Antibody Fv design against a Streptomyces cupin domain-containing protein

Target, a cupin domain-containing protein from Streptomyces: MTVRKIVLPPGGTTGWHYHPGRLLVVVDQGVLTHTHADLAVETLTAGNCLVEARGAEHAHIGTNLGDTPLVLHAIYFQPSPESPLAVQVAAPVASDRLAE

Starting Fv, numbered sequentially along each chain: VH: EVQLLESGGGLVQPGGSLRLSCAASGFTFSNYDMSWVRQAPGKGLELVSDILAKRHSYATYYSDSVKDRFTISRDDSKNTLYLQMNSLRAEDTAVYYCTVINDTYLDYWGQGTLVTVSS VL: DIQLTQSPSSLSASVGDRVTITCRASQSLYDIFEVRIHWYQQKPGKAPKLLIYRTSTLQSGVPSRFSGSGSGTDFTLTISSLQPEDFATYYCQHGNIRLSTFGGGTKVEIK

The two are predicted to dock like this:
Amino acid sequence: MTVRKIVLPPGGTTGWHYHPGRLLVVVDQGVLTHTHADLAVETLTAGNCLVEARGAEHAHIGTNLGDTPLVLHAIYFQPSPESPLAVQVAAPVASDRLAE
Amino acid sequence: EVQLLESGGGLVQPGGSLRLSCAASGFTFSNYDMSWVRQAPGKGLELVSDILAKRHSYATYYSDSVKDRFTISRDDSKNTLYLQMNSLRAEDTAVYYCTVINDTYLDYWGQGTLVTVSS
Amino acid sequence: DIQLTQSPSSLSASVGDRVTITCRASQSLYDIFEVRIHWYQQKPGKAPKLLIYRTSTLQSGVPSRFSGSGSGTDFTLTISSLQPEDFATYYCQHGNIRLSTFGGGTKVEIK
Repeated sequence: MTVRKIVLPPGGTTGWHYHPGRLLVVVDQGVLTHTHADLAVETLTAGNCLVEARGAEHAHIGTNLGDTPLVLHAIYFQPSPESPLAVQVAAPVASDRLAE
Repeated sequence: EVQLLESGGGLVQPGGSLRLSCAASGFTFSNYDMSWVRQAPGKGLELVSDILAKRHSYATYYSDSVKDRFTISRDDSKNTLYLQMNSLRAEDTAVYYCTVINDTYLDYWGQGTLVTVSS
Repeated sequence: DIQLTQSPSSLSASVGDRVTITCRASQSLYDIFEVRIHWYQQKPGKAPKLLIYRTSTLQSGVPSRFSGSGSGTDFTLTISSLQPEDFATYYCQHGNIRLSTFGGGTKVEIK
């Protein structure tokens, strides 16, 4: 179990990534814009939390679209101590083709 | 094939206005964030403004150098990106490029349109 | 604020040379997310084009003589054997912040 504080400045982004293990994300300050592989968007405000799905099919991106810092606390349940906390990937191609 | 065609550049006096357009084709325009990037003669690249895709409610962002003078907009029904430039200054003289944002990188670029601000 | 410093600002090289261009970020932004650098090539009178994204991934159609690497705050673009069509200006871009800055550019000229 690994605990991290993540600070995204205004306009900051995690990039597209997935997690090998499960994690819990708590929003301490600001608003998290969380975009899934199918381009579904959810927003989480301070005091809320999210359990993120694991595995490469659940790539996502976190973005701070606000003008103040976004502060997150993440609790990672790694499959092993050697596992990375996140694996960076390209934007999902299938989600880029969803028309509105 | 992705195509981006800018238009609306030209010569304008300081304090004047111009509206740039970028006609886009070859992709689902409403799914992509778009950007304007400029390059003054003999200088490097500068991000001017972003407008996000429909899923992010078309949120807009401006560099400090153009904030309150320039307005980015888009019309997804016409596959067109716009930049309204008001209160133009000599330092706004540049080639203006329309770009498609994928993740954080500028995946496709137009040929650019020249804006010259001079007396 | 993150600033990108490219070096050198210009260089002269011969066809066949190995060329290395450096991009340094003023700081790392995120605890577990690496600073990502994108690289662009611009030939005189032309629009820039994307060469490399996410530090090391070649864009489709980019020759394998181009490579990108780096971590932390130090990133490089390498051309393993310079070709006549590679004489251009190269820009790095910070990939972790919206409205991110570009490096100042590196002009690669014929010796």

However plausible they look, the structures and binding effects described here were computed, never measured.

Candidate 1. Heavy-chain N31D and D103S with light-chain Y30F and F33L made predicted binding much weaker. In the starting design, the initial reference, heavy-chain D103 lay against target W16, light-chain Y30 hydrogen-bonded to the backbone of target T13, and light-chain F33 sat among target I6, T14, H17 and A86. The candidate could not be placed reliably, and no single substitution could be blamed.

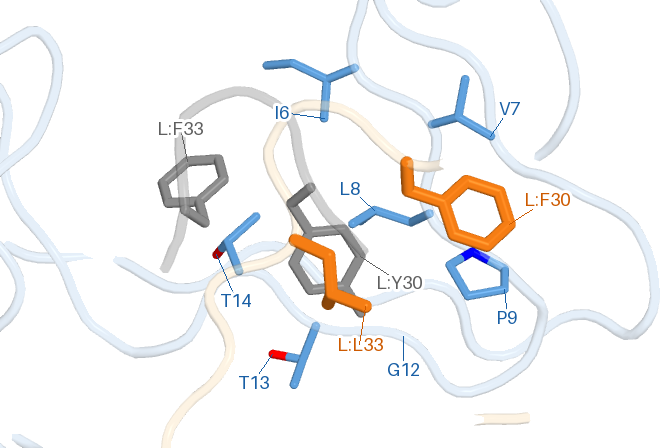
Light-chain F33L and Y30F overlaid on the reference pose near target I6, P9 and T13, with old side chains gray, new ones orange and target residues blue. Here and below, any dashes link polar atoms that lie close in one sampled model; a bond that most other predictions lack is treated as absent in the text.

Candidate 2. With heavy-chain Y32K and light-chain G95H, predicted binding was far weaker. Heavy-chain Y32 had only grazed target D96, as light-chain G95 had target T13, so lost contacts hardly explained why no dependable pose emerged. Replacing glycine may have crowded or reshaped CDR-L3.

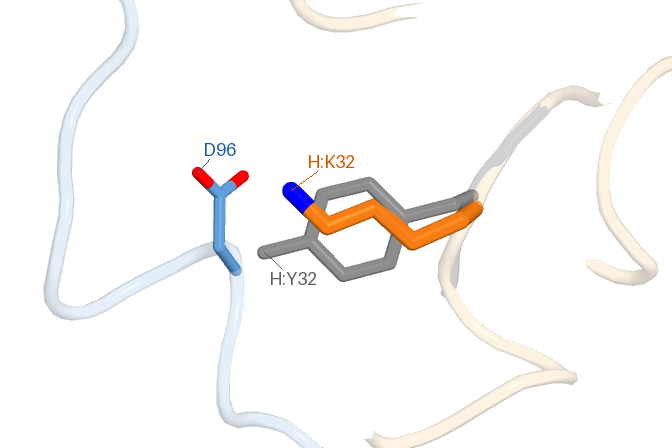
Heavy-chain Y32K overlaid on the reference pose beside target D96.

Candidate 3. Heavy-chain N31Y with light-chain F33S, R36Y and R54F left predicted binding about the same. The pose moved: heavy-chain Y31 met target L39 and V93, and light-chain Y36 hydrogen-bonded to target Q88. However, light-chain S33 kept little of the phenylalanine's packing, and light-chain D31 lost its salt bridge to target R4. Gains and losses apparently cancelled, and the reference stayed.

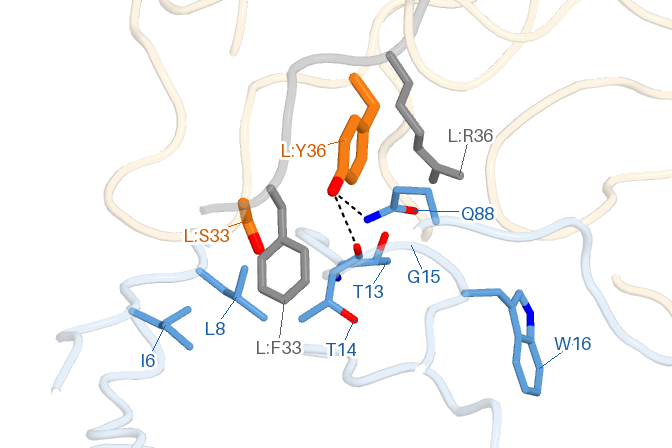
Light-chain F33S and R36Y with target I6, T13, T14 and Q88.

Candidate 4. Heavy-chain N31A and D103H gave much weaker predicted binding. No trustworthy pose was found. Heavy-chain N31 had been peripheral, so disturbing heavy-chain D103 beside target W16 seemed the likelier cause, though it was not tested alone.

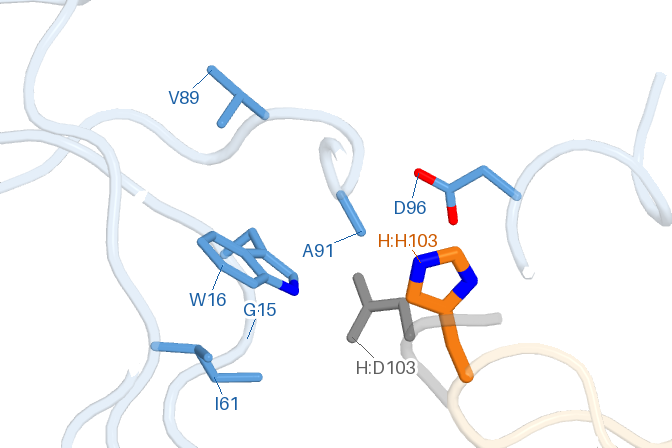
Heavy-chain D103H with target G15, W16, I61 and V89.

Candidate 5. Heavy-chain H56Y and light-chain R36L gave much stronger predicted binding, and both entered the reference. Heavy-chain H56 had rested on target L65. Tyrosine kept that contact, extended over target T33 and V41, and hydrogen-bonded to target T35. A ring tipped with a hydroxyl suits such a mixture of aliphatic and threonine side chains. Light-chain L36 made no lasting contact, although its contribution was not separated out. Elsewhere, light-chain N96 exchanged a hydrogen bond to the backbone of target T13 for bonds to that of P10 and G11, and light-chain R98 lost its backbone bond to target G11.

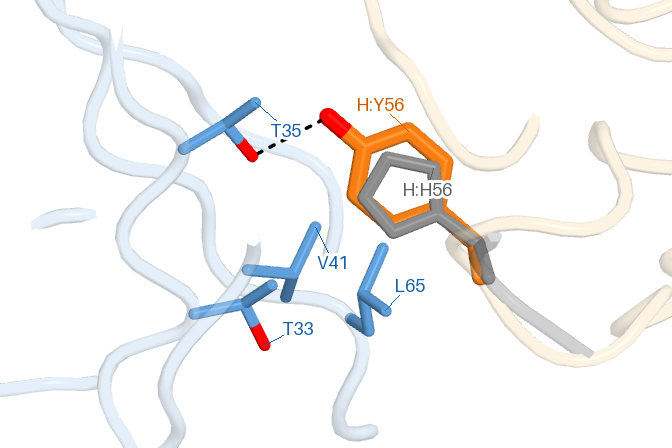
Heavy-chain H56Y with target T33, T35, V41 and L65.

Candidate 6. After light-chain R98Y alone, predicted binding was far weaker. The arginine had run along target P10, G11, G66 and D67, hydrogen-bonding to the G66 backbone. A rigid, neutral ring perhaps fitted poorly in this version of CDR-L3, but the pose was too uncertain to tell.

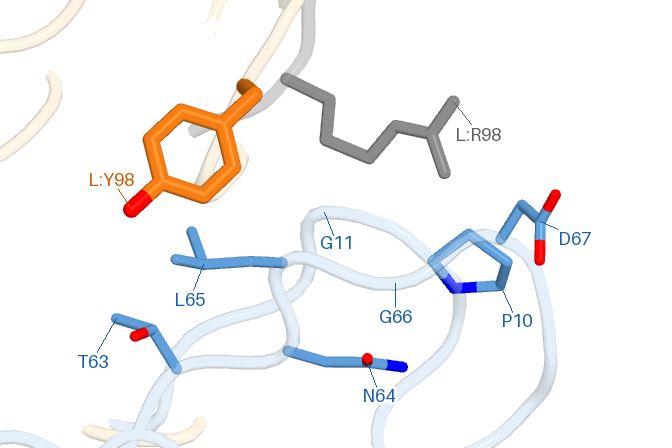
Light-chain R98Y overlaid on the reference pose near target P10, G11, G66 and D67.

Candidate 7. Heavy-chain Y56N left predicted binding much weaker than the reference. Asparagine still touched target L65 but lost T33, V41 and the hydrogen bond to T35. The CDR-L3 hydrogen bonds also reverted to their starting pattern. Because light-chain L36 was still present, this pointed to the tyrosine as the main source of the gain in candidate 5.

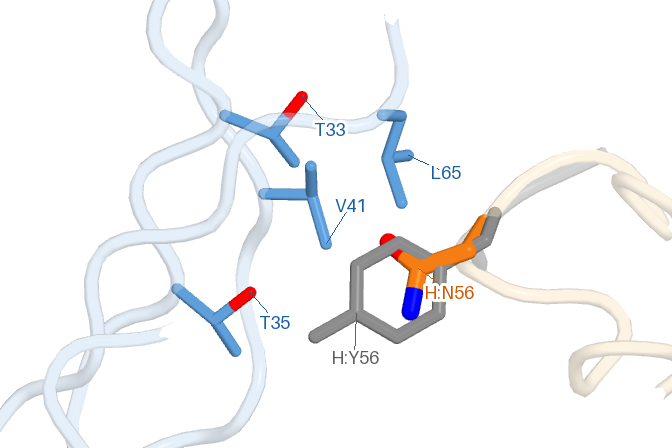
Heavy-chain Y56N with target T33, T35, V41 and L65.

Candidate 8. For heavy-chain Y56R, predicted binding was far weaker, with no reliable placement on the target. Arginine has length and hydrogen-bonding groups, but a flexible, charged chain probably could not replace a flat ring against target V41 and L65.

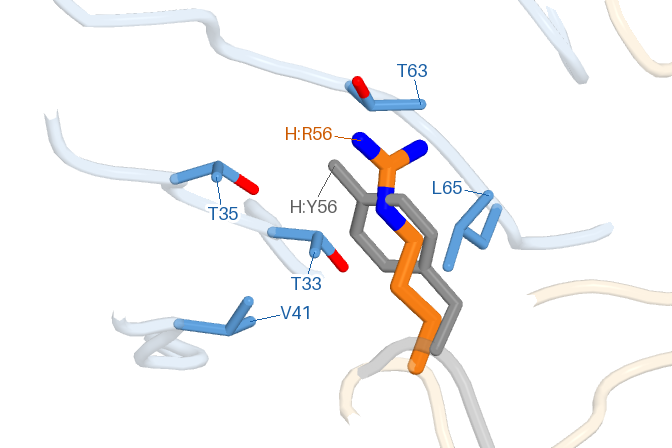
Heavy-chain Y56R with target T33, T35, V41, T63 and L65.

Candidate 9. Light-chain Y30W left predicted binding essentially unchanged and was not kept. Tyrosine had leaned on target L8 and P9, whereas tryptophan merely brushed target V7. That packing therefore appeared to contribute little.

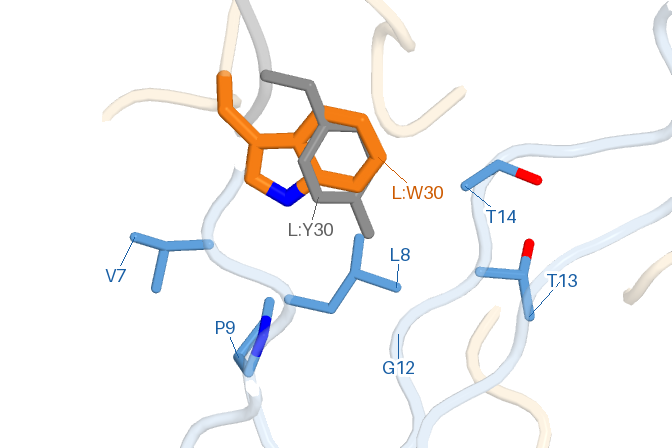
Light-chain Y30W with target V7, L8 and P9.

Candidate 10. Light-chain I32Y made predicted binding stronger, and this candidate became the reference. Isoleucine had made nonpolar contact with target Y76 and L85. Tyrosine instead lay against target I6 and hydrogen-bonded to target Y76. The benefit plausibly came from retaining a hydrophobic surface while adding a polar link.

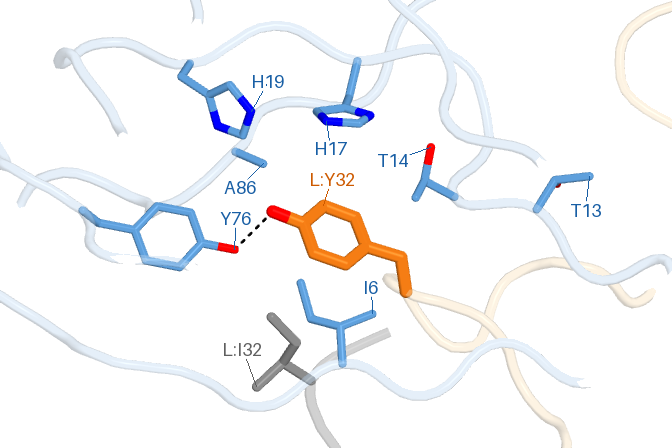
Light-chain I32Y near target I6, H17 and Y76, with the previous binder overlaid on the new pose.

Candidate 11. Pairing heavy-chain G26Q with R55W produced much weaker predicted binding. Tryptophan kept the arginine's contacts with target L39 and V41 and added V93, while the glutamine stayed at the margin. Heavy-chain D103 left target W16, and light-chain F33 gained target I6. These modest changes did not explain so large a drop.

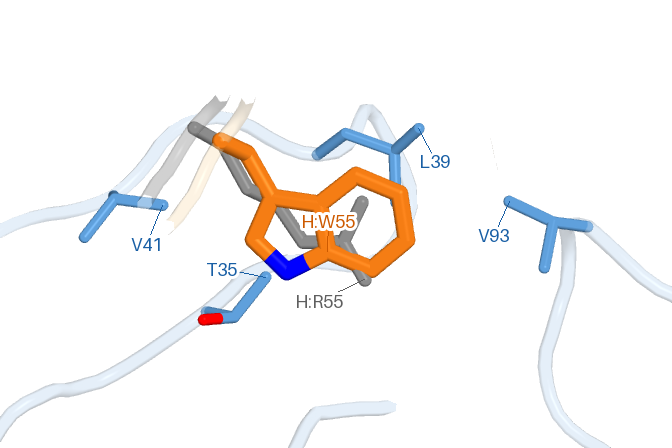
Heavy-chain R55W with target T35, L39, V41 and V93.

Candidate 12. When heavy-chain N31G, Y32E and R55Y were combined with light-chain F33L, predicted binding became far weaker. In the reference, those heavy-chain residues had together covered target L39, V41 and V93, and light-chain F33 had met target H17 and A86. No credible pose remained. Removing a side chain and introducing a carboxylate near hydrophobic residues may have hurt, but the effects could not be separated.

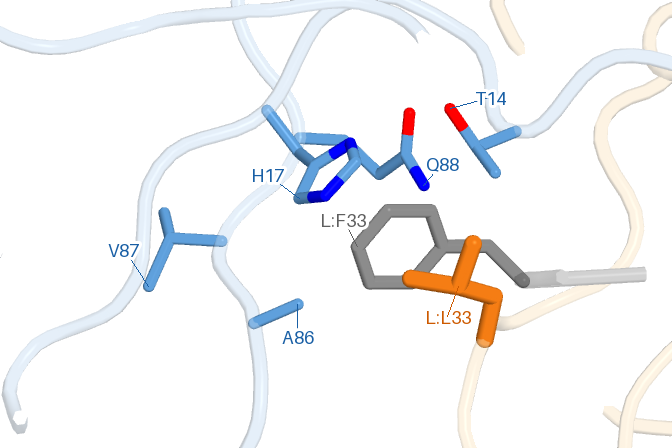
Light-chain F33L with target T14, H17, A86 and Q88.

Candidate 13. Heavy-chain N31I and N102L with light-chain N96L and R98Y yielded stronger predicted binding, and all four were carried forward. Heavy-chain I31 reached target V93 as well as L39, a natural match for an aliphatic side chain, while heavy-chain L102 had no persistent contact. Light-chain L96 stayed against target G11 without the asparagine's hydrogen bonds. Light-chain Y98 covered target P10, G11 and L65 and kept the bond to the G66 backbone. Since light-chain R98Y alone had been so costly, its effect evidently depended on context. Nearby light-chain L96 may have let the loop accommodate the ring, but no candidate isolated this.

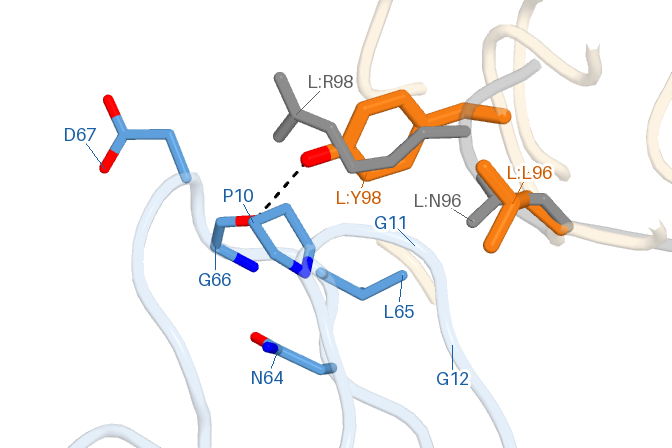
Light-chain R98Y and N96L with target P10, G11, L65 and G66.

Candidate 14. Heavy-chain F27L and light-chain Y98Q made predicted binding much weaker than the new reference. Glutamine preserved the contacts with target P10, G11 and G66 but lost L65, as did neighbouring light-chain I97. Light-chain Y32 also lost target H17. Reduced coverage of target L65 was a plausible cause, although heavy-chain F27L, with no stable target contact before or after, could have altered the shape of CDR-H1.

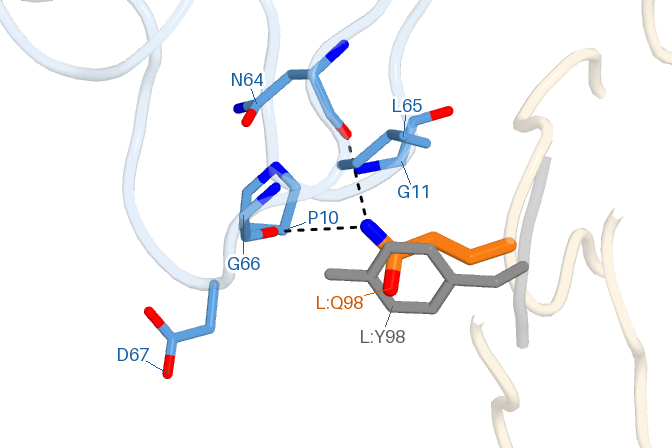
Light-chain Y98Q with target P10, G11, L65 and G66.

Candidate 15. With heavy-chain Y56P, predicted binding was far weaker, and the complex could not be modelled with confidence. Proline lacks the aromatic ring and hydroxyl that had suited target T33, T35, V41 and L65, and its constrained backbone may also have distorted CDR-H2.

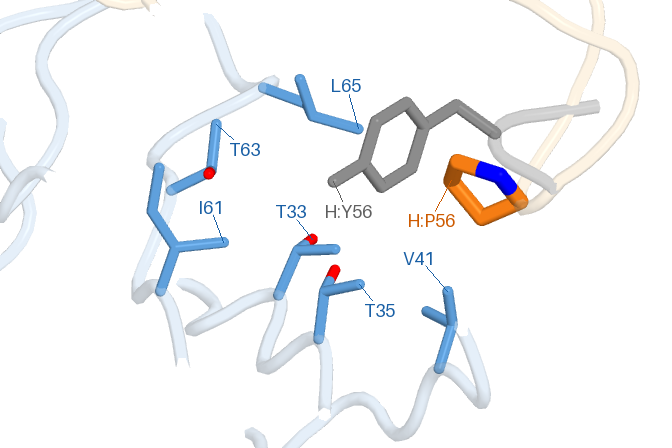
Heavy-chain Y56P overlaid on the reference pose near target T33, T35, V41 and L65.

Candidate 16. Heavy-chain Y32I, D103Q and T104N with light-chain Y32L resulted in weaker predicted binding, so the reference stood. In a shifted pose, heavy-chain Q103 hydrogen-bonded to the backbone of target V89 and A91, and heavy-chain N104 to target T13. However, the bonds from heavy-chain Y32 to target V93 and from light-chain Y32 to target Y76 disappeared, and CDR-H2 lost some packing against target V41 and L65. The new polar contacts seemingly did not repay those losses.

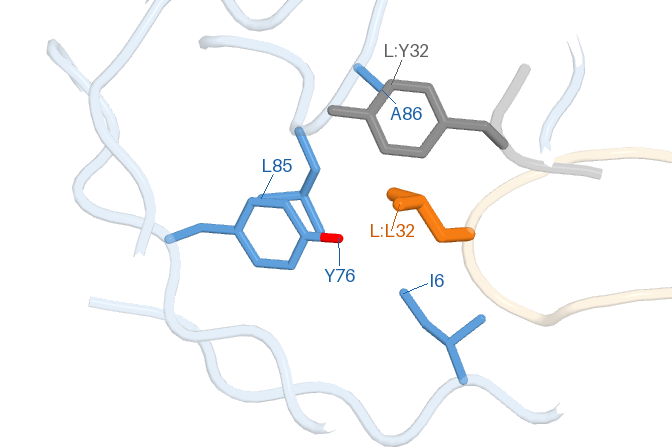
Light-chain Y32L near target I6, Y76, L85 and A86, with the previous binder overlaid on the new pose.

Candidate 13 was the best design overall, with much stronger predicted binding than the start and a confidently modelled interface. It carried heavy-chain N31I, H56Y and N102L and light-chain I32Y, R36L, N96L and R98Y.

Final Fv: VH: EVQLLESGGGLVQPGGSLRLSCAASGFTFSIYDMSWVRQAPGKGLELVSDILAKRYSYATYYSDSVKDRFTISRDDSKNTLYLQMNSLRAEDTAVYYCTVILDTYLDYWGQGTLVTVSS VL: DIQLTQSPSSLSASVGDRVTITCRASQSLYDYFEVLIHWYQQKPGKAPKLLIYRTSTLQSGVPSRFSGSGSGTDFTLTISSLQPEDFATYYCQHGLIYLSTFGGGTKVEIK

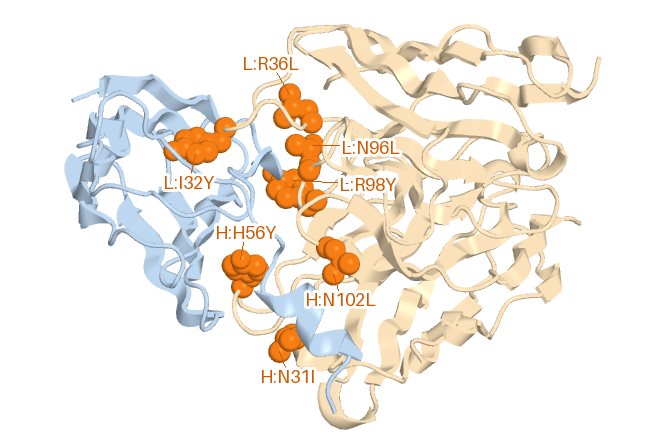
The whole final complex, with the target pale blue, the binder pale orange and side chains that differ from the start as orange spheres.

Against this target, the predictions favored tyrosines able to pack and hydrogen-bond at once. The clearest was heavy-chain Y56, spanning target T33, V41 and L65 and bonding to T35, followed by light-chain Y32, lying against target I6 and bonding to Y76. Less direct evidence, from combined substitutions, favored heavy-chain I31 and Y32 around target L39 and V93, and hydrophobic light-chain L96, I97 and Y98 across target G11 and L65. Light-chain position 30 tolerated a larger ring.

The predictions argued against short polar, charged or proline replacements at heavy-chain position 56, and against light-chain R98Y without its companion substitutions. Every candidate replacing heavy-chain Y32, R55 or D103 also had weaker predicted binding, although none of these was changed alone. Extra contacts were not enough by themselves, so the predictions favored preserving the tyrosine anchors and the hydrophobic cover of target L65.